# Designing a minibinder against D,D-heptose 1,7-bisphosphate phosphatase

Our target was D,D-heptose 1,7-bisphosphate phosphatase.

Target sequence: MNKAVFLDRDGVINQLIVNPLTQEVESPNNPSELVILPGVIEALKKILKADYLLFIISNQPSYAKGKTSLENLFAVHDKLHSVFVENGILFSEYYYCYHHPEGIIPEYSIKCDCRKPGQKNVIDAIKKYNLDVNKSWFVGDQDMDIEFGKIAGTKTILIENELSISKRGKTNPDYFAKNLPQAVDIILKNES

Starting binder sequence: MSERAREDAERLVRRFKRQGGPDLRQVARTYAHMLSPEARAYFLARAREVLREEGIEPDDDLR

In silico complex, binder last:
């Protein structure tokens, strides 16, 4: 069986954006807003070197909510993927959910099993990649990520990103970390 | 299929045709996850055609 690290994207891999008009904390809505957090590339290389498979599981509702174009969301992902390829980092899968039940774009305004904490994507990954969830990790910056990981049966690390304070504090993660480099150090010290 | 769903799928097909690199199958799977459910099958059929033109066999996930 294989071991995996599942990652949320925003606030773990790339910077969260503060909307200057609303002061709301958001995902990047276009590729110019995509900024990789310090130390993330080297942290991802360490995970791969330790024989973990890498996955992203991320909710991306901005198109459904009318905040940006679908083309912009494609471009954000493509920019991120090109950075990984240029650095020799190979993810096994990127699982994005672009749906939101309260969106304004009808085709994307549905209730689905792929939006976290829904389990469709992690169940698919477990089957396809023959994963041992007991040796696998979920790293996120919100309570919903910890809830998702615990339901899936992974170990959990909560990233204490300053911009996501309002979205955490109601779950009991296995570990806390200030950023992904520290989370990877925890993972590598607790392999068993 | 709605006109929006078709337009979204066609935009993504055009973007997929511009992609290169070591794993076009993964790119196709990721793009399929981005689409509404009704557009997904349409995109996957078109992505399989592109993969075959590139000499790449689709895997089961792209069916």
């Amino acid at each position: 069986m294989n071991k995996a690290v599942f990652l949320d994207r925003d606030g773990v891999i790339n910077q969260l954006i503060v909307n200057p008009l609303t002061q709301e904390v958001e995902s990047p809505n276009n590729p110019s807003e995509l900024v990789i957090l310090p130390g993330v590339i080297e942290a991802l290389k360490k995970i791969l070197k330790a024989d973990y498979l890498l996955f992203i599981i991320s909710n991306q509702p901005s198109y459904a909510k009318g905040k940006t174009s679908l083309e912009n969301l494609f471009a954000v992902h493509d920019k991120l993927h090109s950075v990984f390829v240029e650095n020799g980092i190979l993810f096994s899968e990127y699982y994005y959910c672009y749906h939101h039940p309260e969106g304004i774009i009808p085709e994307y305004s549905i209730k689905c099993d792929c939006r976290k904490p829904g389990q469709k994507n992690v169940i698919d990954a477990i089957k396809k990649y023959n994963l041992d969830v007991n040796k696998s990790w979920f790293v996120g910056d919100q309570d919903m990520d910890i809830e998702f990981g615990k339901i899936a049966g992974t170990k959990t690390i909560l990233i204490e990103n300053e911009l996501s304070i309002s979205k955490r504090g109601k779950t009991n993660p296995d570990y806390f970390a200030k950023n992904l480099p520290q989370a990877v150090d925890i993972i590598l010290k607790n392999e068993s | 299929m709605s006109e929006r769903a078709r337009e979204d799928a066609e935009r993504l097909v055009r973007r997929f045709k511009r992609q290169g690199g070591p794993d076009l199958r993964q790119v196709a799977r990721t793009y399929a996850h981005m689409l509404s459910p009704e557009a997904r099958a349409y995109f996957l059929a078109r992505a399989r055609e592109v993969l075959r033109e590139e000499g790449i066999e689709p895997d089961d996930d792209l069916r």

Every structure and binding effect described here was computed, with none measured at the bench.

## Tryptophan in place of Arg29

We began in the binder's second helix, with tryptophan in place of Arg29. That arginine formed a salt bridge with the target's Glu93, while sitting near the like-charged Lys128.

The modeled complex suggested that the swap loosened binding relative to the starting design, which remained the running best. No reliable pose emerged, so we could only suspect that losing the salt bridge was to blame.

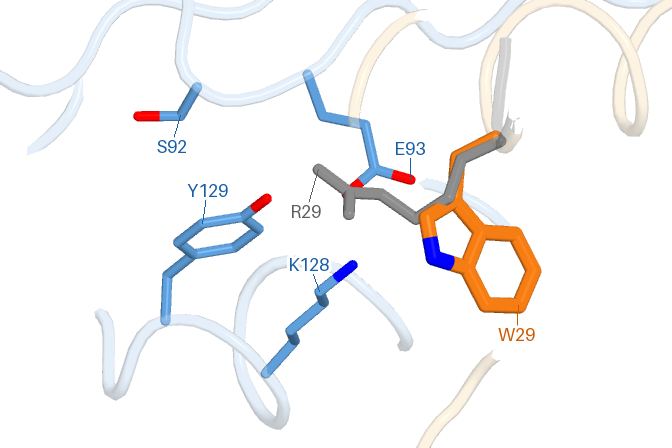
Tryptophan in place of Arg29 near Glu93 and Lys128, with the old side chain gray, the new one orange and the target's residues blue. Only one of the repeated predictions is pictured each time, with dashes for its possible hydrogen bonds; some don't hold up in repeat predictions, and the text doesn't count them.

## Leucine in place of Arg4

In the binder's first helix, Arg4 hydrogen-bonded to the target's Tyr63, lay against Ile105 and paired with Glu107. This candidate had leucine there.

Against the running best, the predicted outcome was a wash, and the arginine stayed. Leucine kept only a touch on Glu107, suggesting that those polar contacts were dispensable here.

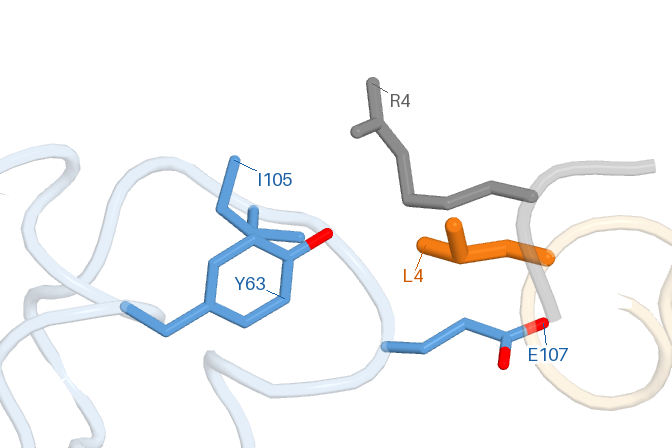
Leucine in place of Arg4, with the target's Tyr63, Ile105 and Glu107.

## Alanine in place of Ser36

Next came alanine in place of Ser36, a binder loop residue that rested on the target's Glu107 and Tyr108, hydrogen-bonding to the latter through its backbone.

The prediction marked this swap as affinity-enhancing, and it entered the running best. Alanine made the same contacts, so they didn't explain the gain, though the serine hydroxyl appeared unnecessary.

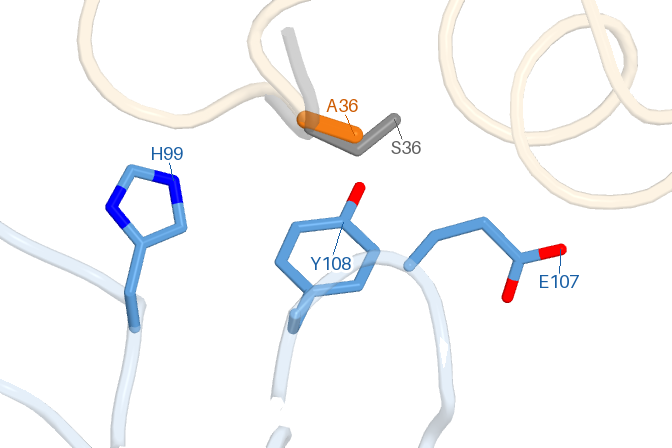
Alanine in place of Ser36, with the target's Glu107 and Tyr108.

## Arginine in place of His33

Back in the binder's second helix, His33 leaned on the target's Tyr95. This candidate carried arginine instead.

The model suggested much tighter binding than for the running best, and we carried the swap forward. Arginine kept the Tyr95 contact while adding a salt bridge to Glu93 and a hydrogen bond to the backbone of Tyr94. Its length and positive tip probably let it engage this target strand as histidine could not.

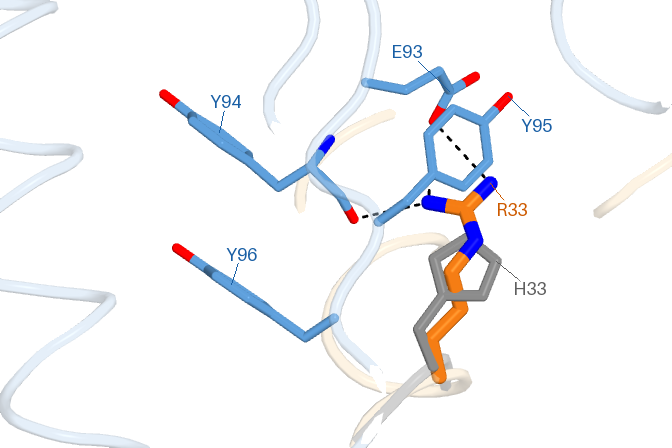
Arginine in place of His33, with the target's Glu93, Tyr94 and Tyr95.

## Tryptophan in place of Arg33

At the same binder position, we then saw tryptophan in place of Arg33, the residue now engaging the target's Glu93, Tyr94 and Tyr95.

Compared with the running best, the computed result was a large loss, so arginine remained. Tryptophan gave up all of those partners and settled against the target's Lys120. A bulky ring was apparently no substitute for charge and hydrogen bonding.

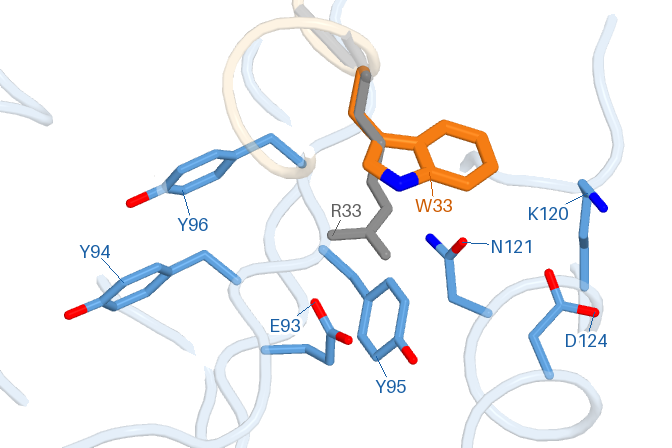
Tryptophan in place of Arg33, with the target's Glu93, Tyr94, Tyr95 and Lys120.

## Glutamate in place of Asp59

In the binder's tail, Asp59 formed a salt bridge with the target's Lys128. This candidate lengthened it to glutamate.

The swap was predicted to be affinity-neutral and was not kept. Glutamate found no lasting partner, while contacts appeared elsewhere, including binder Pro22 against the target's Val85. Either the bridge mattered little or those shifts offset its loss.

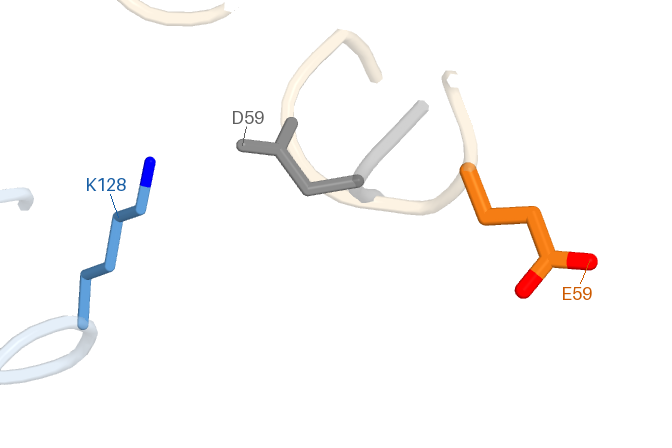
Glutamate in place of Asp59, with the target's Lys128.

## Arginine in place of Glu38

Glu38, in the binder's third helix, sat near another negative charge, the target's Glu107. Putting arginine in its place reversed the binder's charge there.

The modeling pointed to far looser binding, and the running best stood. The candidate could not be placed on the target with confidence, which left the cause unknown. Relieving an apparent repulsion had not been enough.

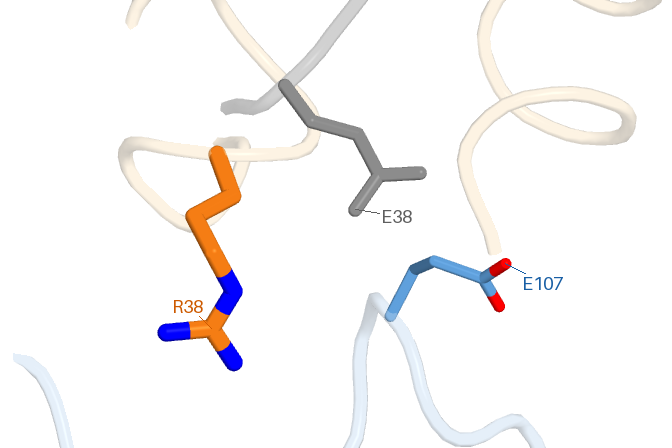
Arginine in place of Glu38, with the target's Glu107.

## Phenylalanine in place of Arg29

We returned to the binder's second helix with phenylalanine in place of Arg29, which paired with the target's Glu93 beside Lys128.

The predicted outcome against the running best was a heavy loss, and the swap was dropped. Phenylalanine only grazed those two residues. Taken with the tryptophan candidate, this suggested that the attraction to Glu93 outweighed any repulsion from Lys128, and that rings suited this charged patch poorly.

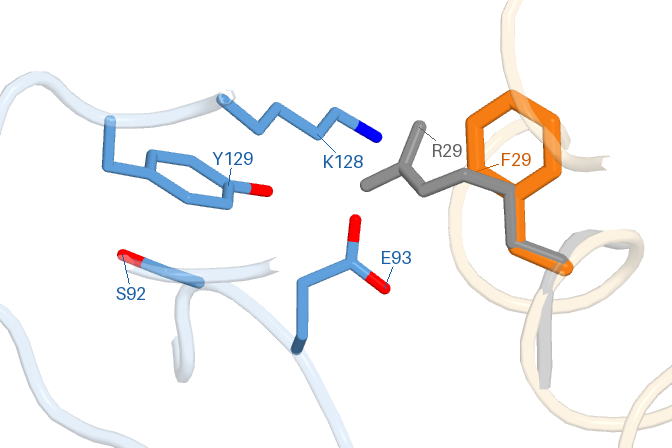
Phenylalanine in place of Arg29, with the target's Glu93 and Lys128.

## Tyrosine in place of Arg4 and of Asp61

This candidate put tyrosine at both ends of the binder. Arg4 had touched the target's Ile105 and paired with Glu107, while Asp61 had paired with Lys128 near the like-charged Glu93.

Together the swaps were computed to be strongly affinity-reducing, and neither was kept. Binder Tyr4 held no steady contact, and Tyr61 merely brushed the target's Lys128. Losing both salt bridges may have mattered, but we couldn't divide the blame.

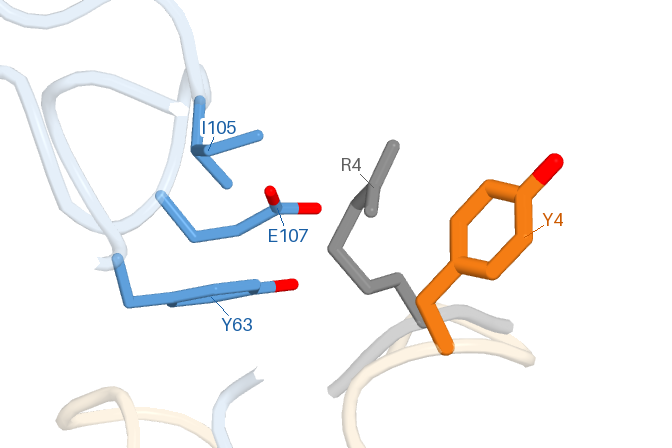
Tyrosine in place of Arg4, with the target's Tyr63, Ile105 and Glu107.

## Isoleucine in place of Arg4, tyrosine in place of Arg15

Both swaps here lay in the binder's first helix: isoleucine in place of Arg4, which contacted the target's Ile105 and Glu107, and tyrosine in place of Arg15. That second arginine bridged to the target's Glu71 and Asp78 while lying across Phe74 and Ala75.

The modeled complex indicated much weaker binding than the running best, which stayed. Isoleucine retained only Glu107, and tyrosine only Phe74. Since leucine had been tolerated at position 4, the lost bridges of Arg15 were the likelier cause, though that swap was never tried alone.

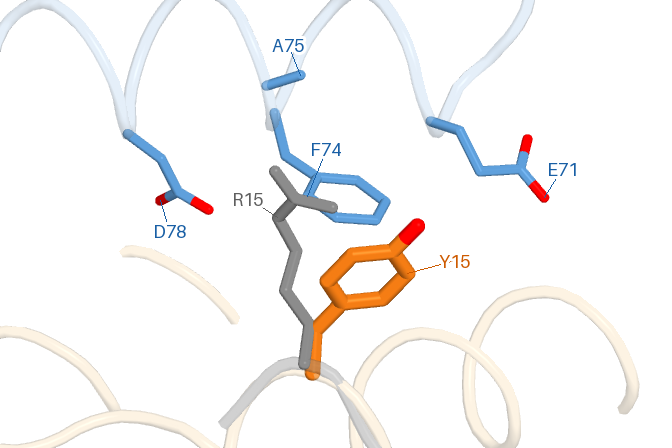
Tyrosine in place of Arg15, with the target's Glu71, Phe74, Ala75 and Asp78.

## Threonine in place of Val27

Val27, in the binder's second helix, just skimmed the target's His81. This candidate had threonine, similar in shape but polar.

Beside the running best, the predicted result was a draw, so valine stayed. Threonine skimmed His81 too, and so light a contact probably made the hydroxyl unimportant.

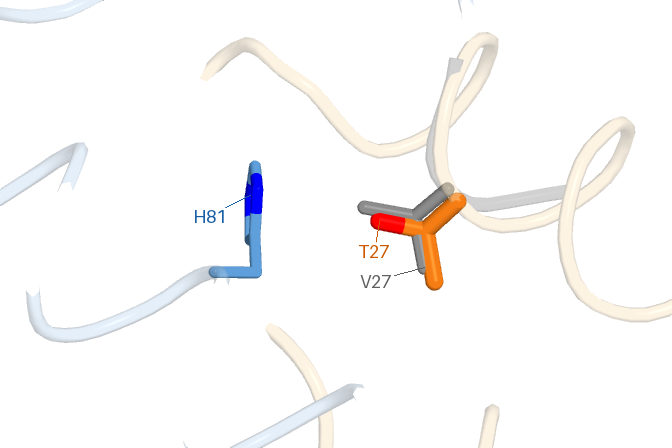
Threonine in place of Val27, with the target's His81.

## Arginine in place of Gln26

Next door in the binder, Gln26 hydrogen-bonded to the backbone of the target's Phe91 and rested on Tyr94. Here arginine took its place.

The prediction classed the swap as affinity-reducing, and it was set aside. Arginine bonded to the backbones of the target's Phe91 and Ser92 and touched Leu90, but left Tyr94. Glutamine's shorter reach may have fitted better, despite the extra bond.

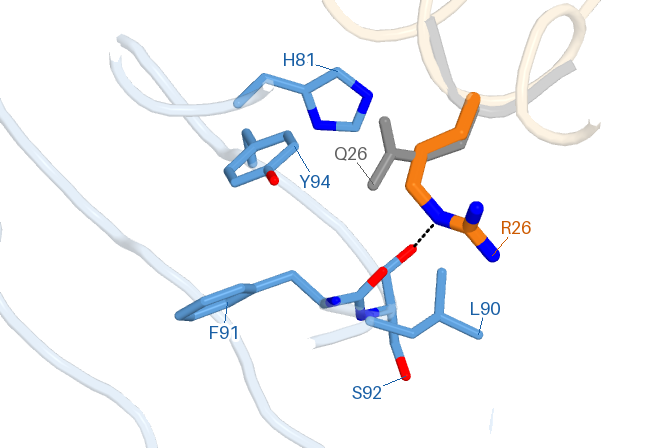
Arginine in place of Gln26, with the target's Leu90, Phe91, Ser92 and Tyr94.

## Histidine in place of Asp8

Then came histidine in place of Asp8, a residue of the binder's first helix that touched the target's Leu70 and hydrogen-bonded to Tyr108.

The model suggested tighter binding, and this candidate became the running best. Histidine gave up that bond but nestled against the target's Tyr63 and Leu70, a largely nonpolar surface that plausibly preferred a ring to a carboxylate. Elsewhere, binder Arg29 and the Met34 backbone gained hydrogen bonds to the target's Tyr129 and Tyr108, respectively.

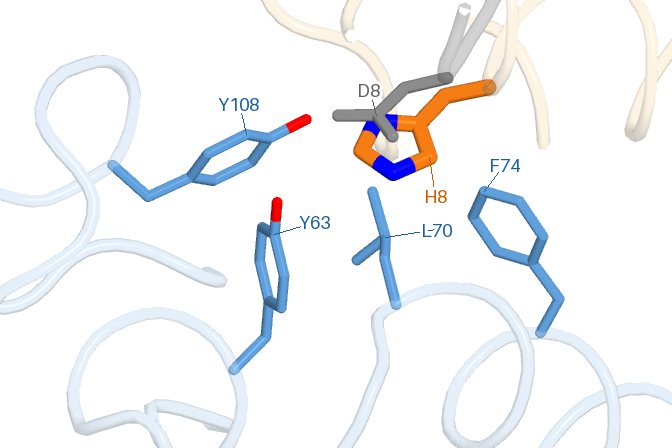
Histidine in place of Asp8, with the target's Tyr63, Leu70 and Tyr108.

## Leucine in place of Arg11, methionine in place of Arg33

This candidate had leucine in place of Arg11, which grazed the target's Glu71 from the binder's first helix. It also had methionine in place of Arg33, the partner of the target's Glu93, Tyr94 and Tyr95.

With the running best as reference, the computed outcome was a loss, and both arginines stayed. Leucine lay against the target's Glu71 and Phe74, and methionine against Tyr95 and Tyr96. Losing the polar bonds of Arg33 fitted the earlier results there, although leucine could have contributed.

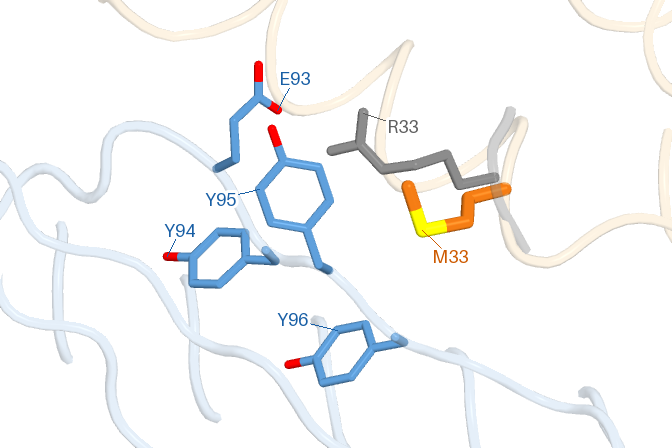
Methionine in place of Arg33, with the target's Glu93, Tyr94, Tyr95 and Tyr96.

## Glutamate in place of Asp61

In the binder's tail again, we had glutamate in place of Asp61, which paired with the target's Lys128 close to Glu93.

The swap came out as affinity-neutral in the prediction, and aspartate was retained. Glutamate hardly reached Lys128, so this bridge on its own probably added little.

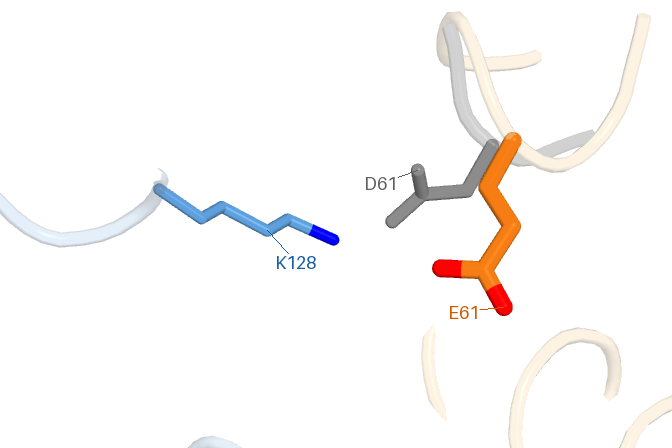
Glutamate in place of Asp61, with the target's Lys128.

## Tryptophan in place of Leu12

Leu12, in the binder's first helix, sat against the target's Phe74. This candidate enlarged it to tryptophan.

The modeled complex suggested looser binding than the running best, so leucine remained. Tryptophan spread across the target's Leu70, Glu71 and Phe74, but binder His8 lost touch with the target's Tyr63. The larger ring may have crowded its neighbor.

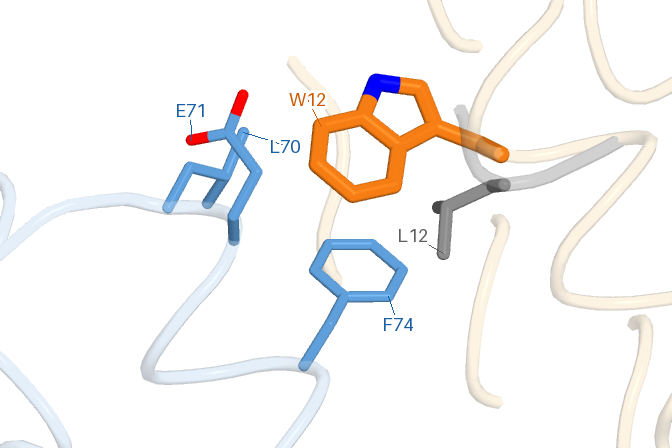
Tryptophan in place of Leu12, with the target's Leu70, Glu71 and Phe74.

## Serine in place of Thr30

Thr30, in the binder's second helix, was tucked against the target's His77, Tyr94 and Tyr96. Serine in its place removed a methyl group.

The predicted outcome relative to the running best was a loss, and threonine stayed. Serine made only faint contact with His77 and Tyr94, suggesting that the methyl had filled space among those rings.

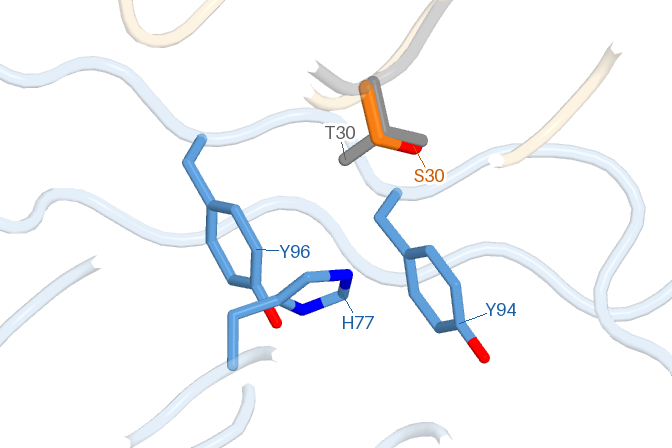
Serine in place of Thr30, with the target's His77, Tyr94 and Tyr96.

## Arginine in place of Glu7, aspartate in place of Arg11

This candidate reversed charges along the binder's first helix. Arginine replaced Glu7, which had no stable target contact, and aspartate replaced Arg11, which grazed the target's Glu71.

The pair was predicted to be affinity-enhancing and joined the running best. Binder Arg7 formed a salt bridge with the target's Glu71, Asp11 rested against that same residue, and His8 now reached the target's Phe74. The positive charge may have been better placed one turn earlier, but neither swap was tested alone.

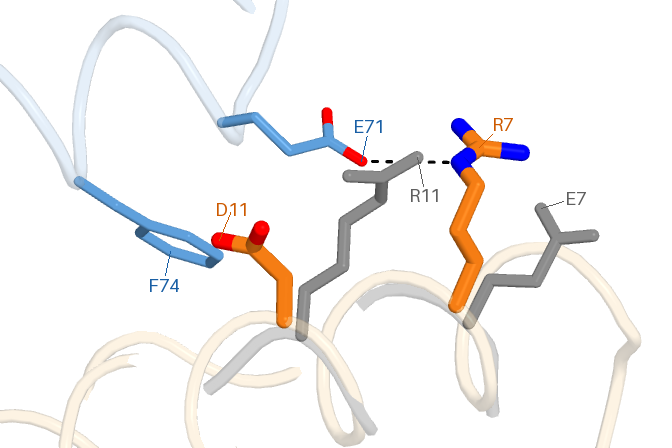
Arginine in place of Glu7 and aspartate in place of Arg11, with the target's Glu71 and Phe74.

## What this target wanted from a binder

That candidate was the overall best, combining Arg7, His8, Asp11, Arg33 and Ala36. It had a confidently modeled interface and was predicted to bind far better than the starting design.

Final binder sequence: MSERARRHAEDLVRRFKRQGGPDLRQVARTYARMLAPEARAYFLARAREVLREEGIEPDDDLR

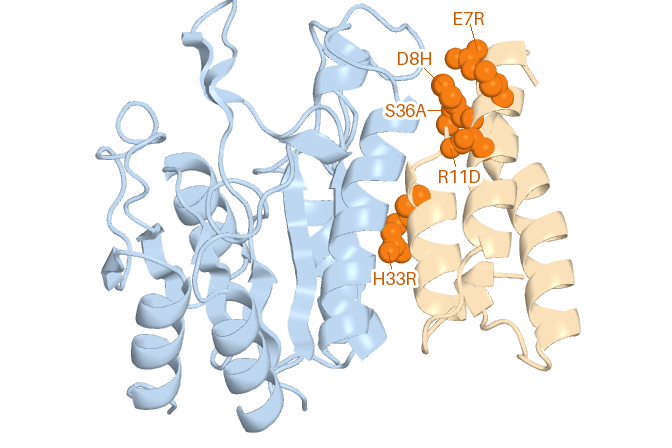
The final complex, with the target pale blue, the binder pale orange and the side chains that differ from the start as orange spheres.

The predictions most clearly favored arginine at binder positions 29 and 33, facing the target's Glu93 and its strand. Along the first helix, they favored Arg15 toward the target's Asp78 and, as a pair, Arg7 and Asp11 beside Glu71.

Between those charges, they favored a snug fit: binder His8 and Leu12 on the target's surface around Phe74, Thr30 against His77 and Tyr94, and Gln26 at the Phe91 backbone. Alanine was preferred to serine at binder position 36. Binder Tyr31 and Met34 also sat in the interface but were never varied, while conservative swaps at positions 27, 59 and 61 made little predicted difference.

They disfavored aromatic rings in place of the key arginines, a bulkier residue at binder position 12, a smaller one at 30, and arginine at 26 or 38. Touching more of the target did not reliably improve predicted binding.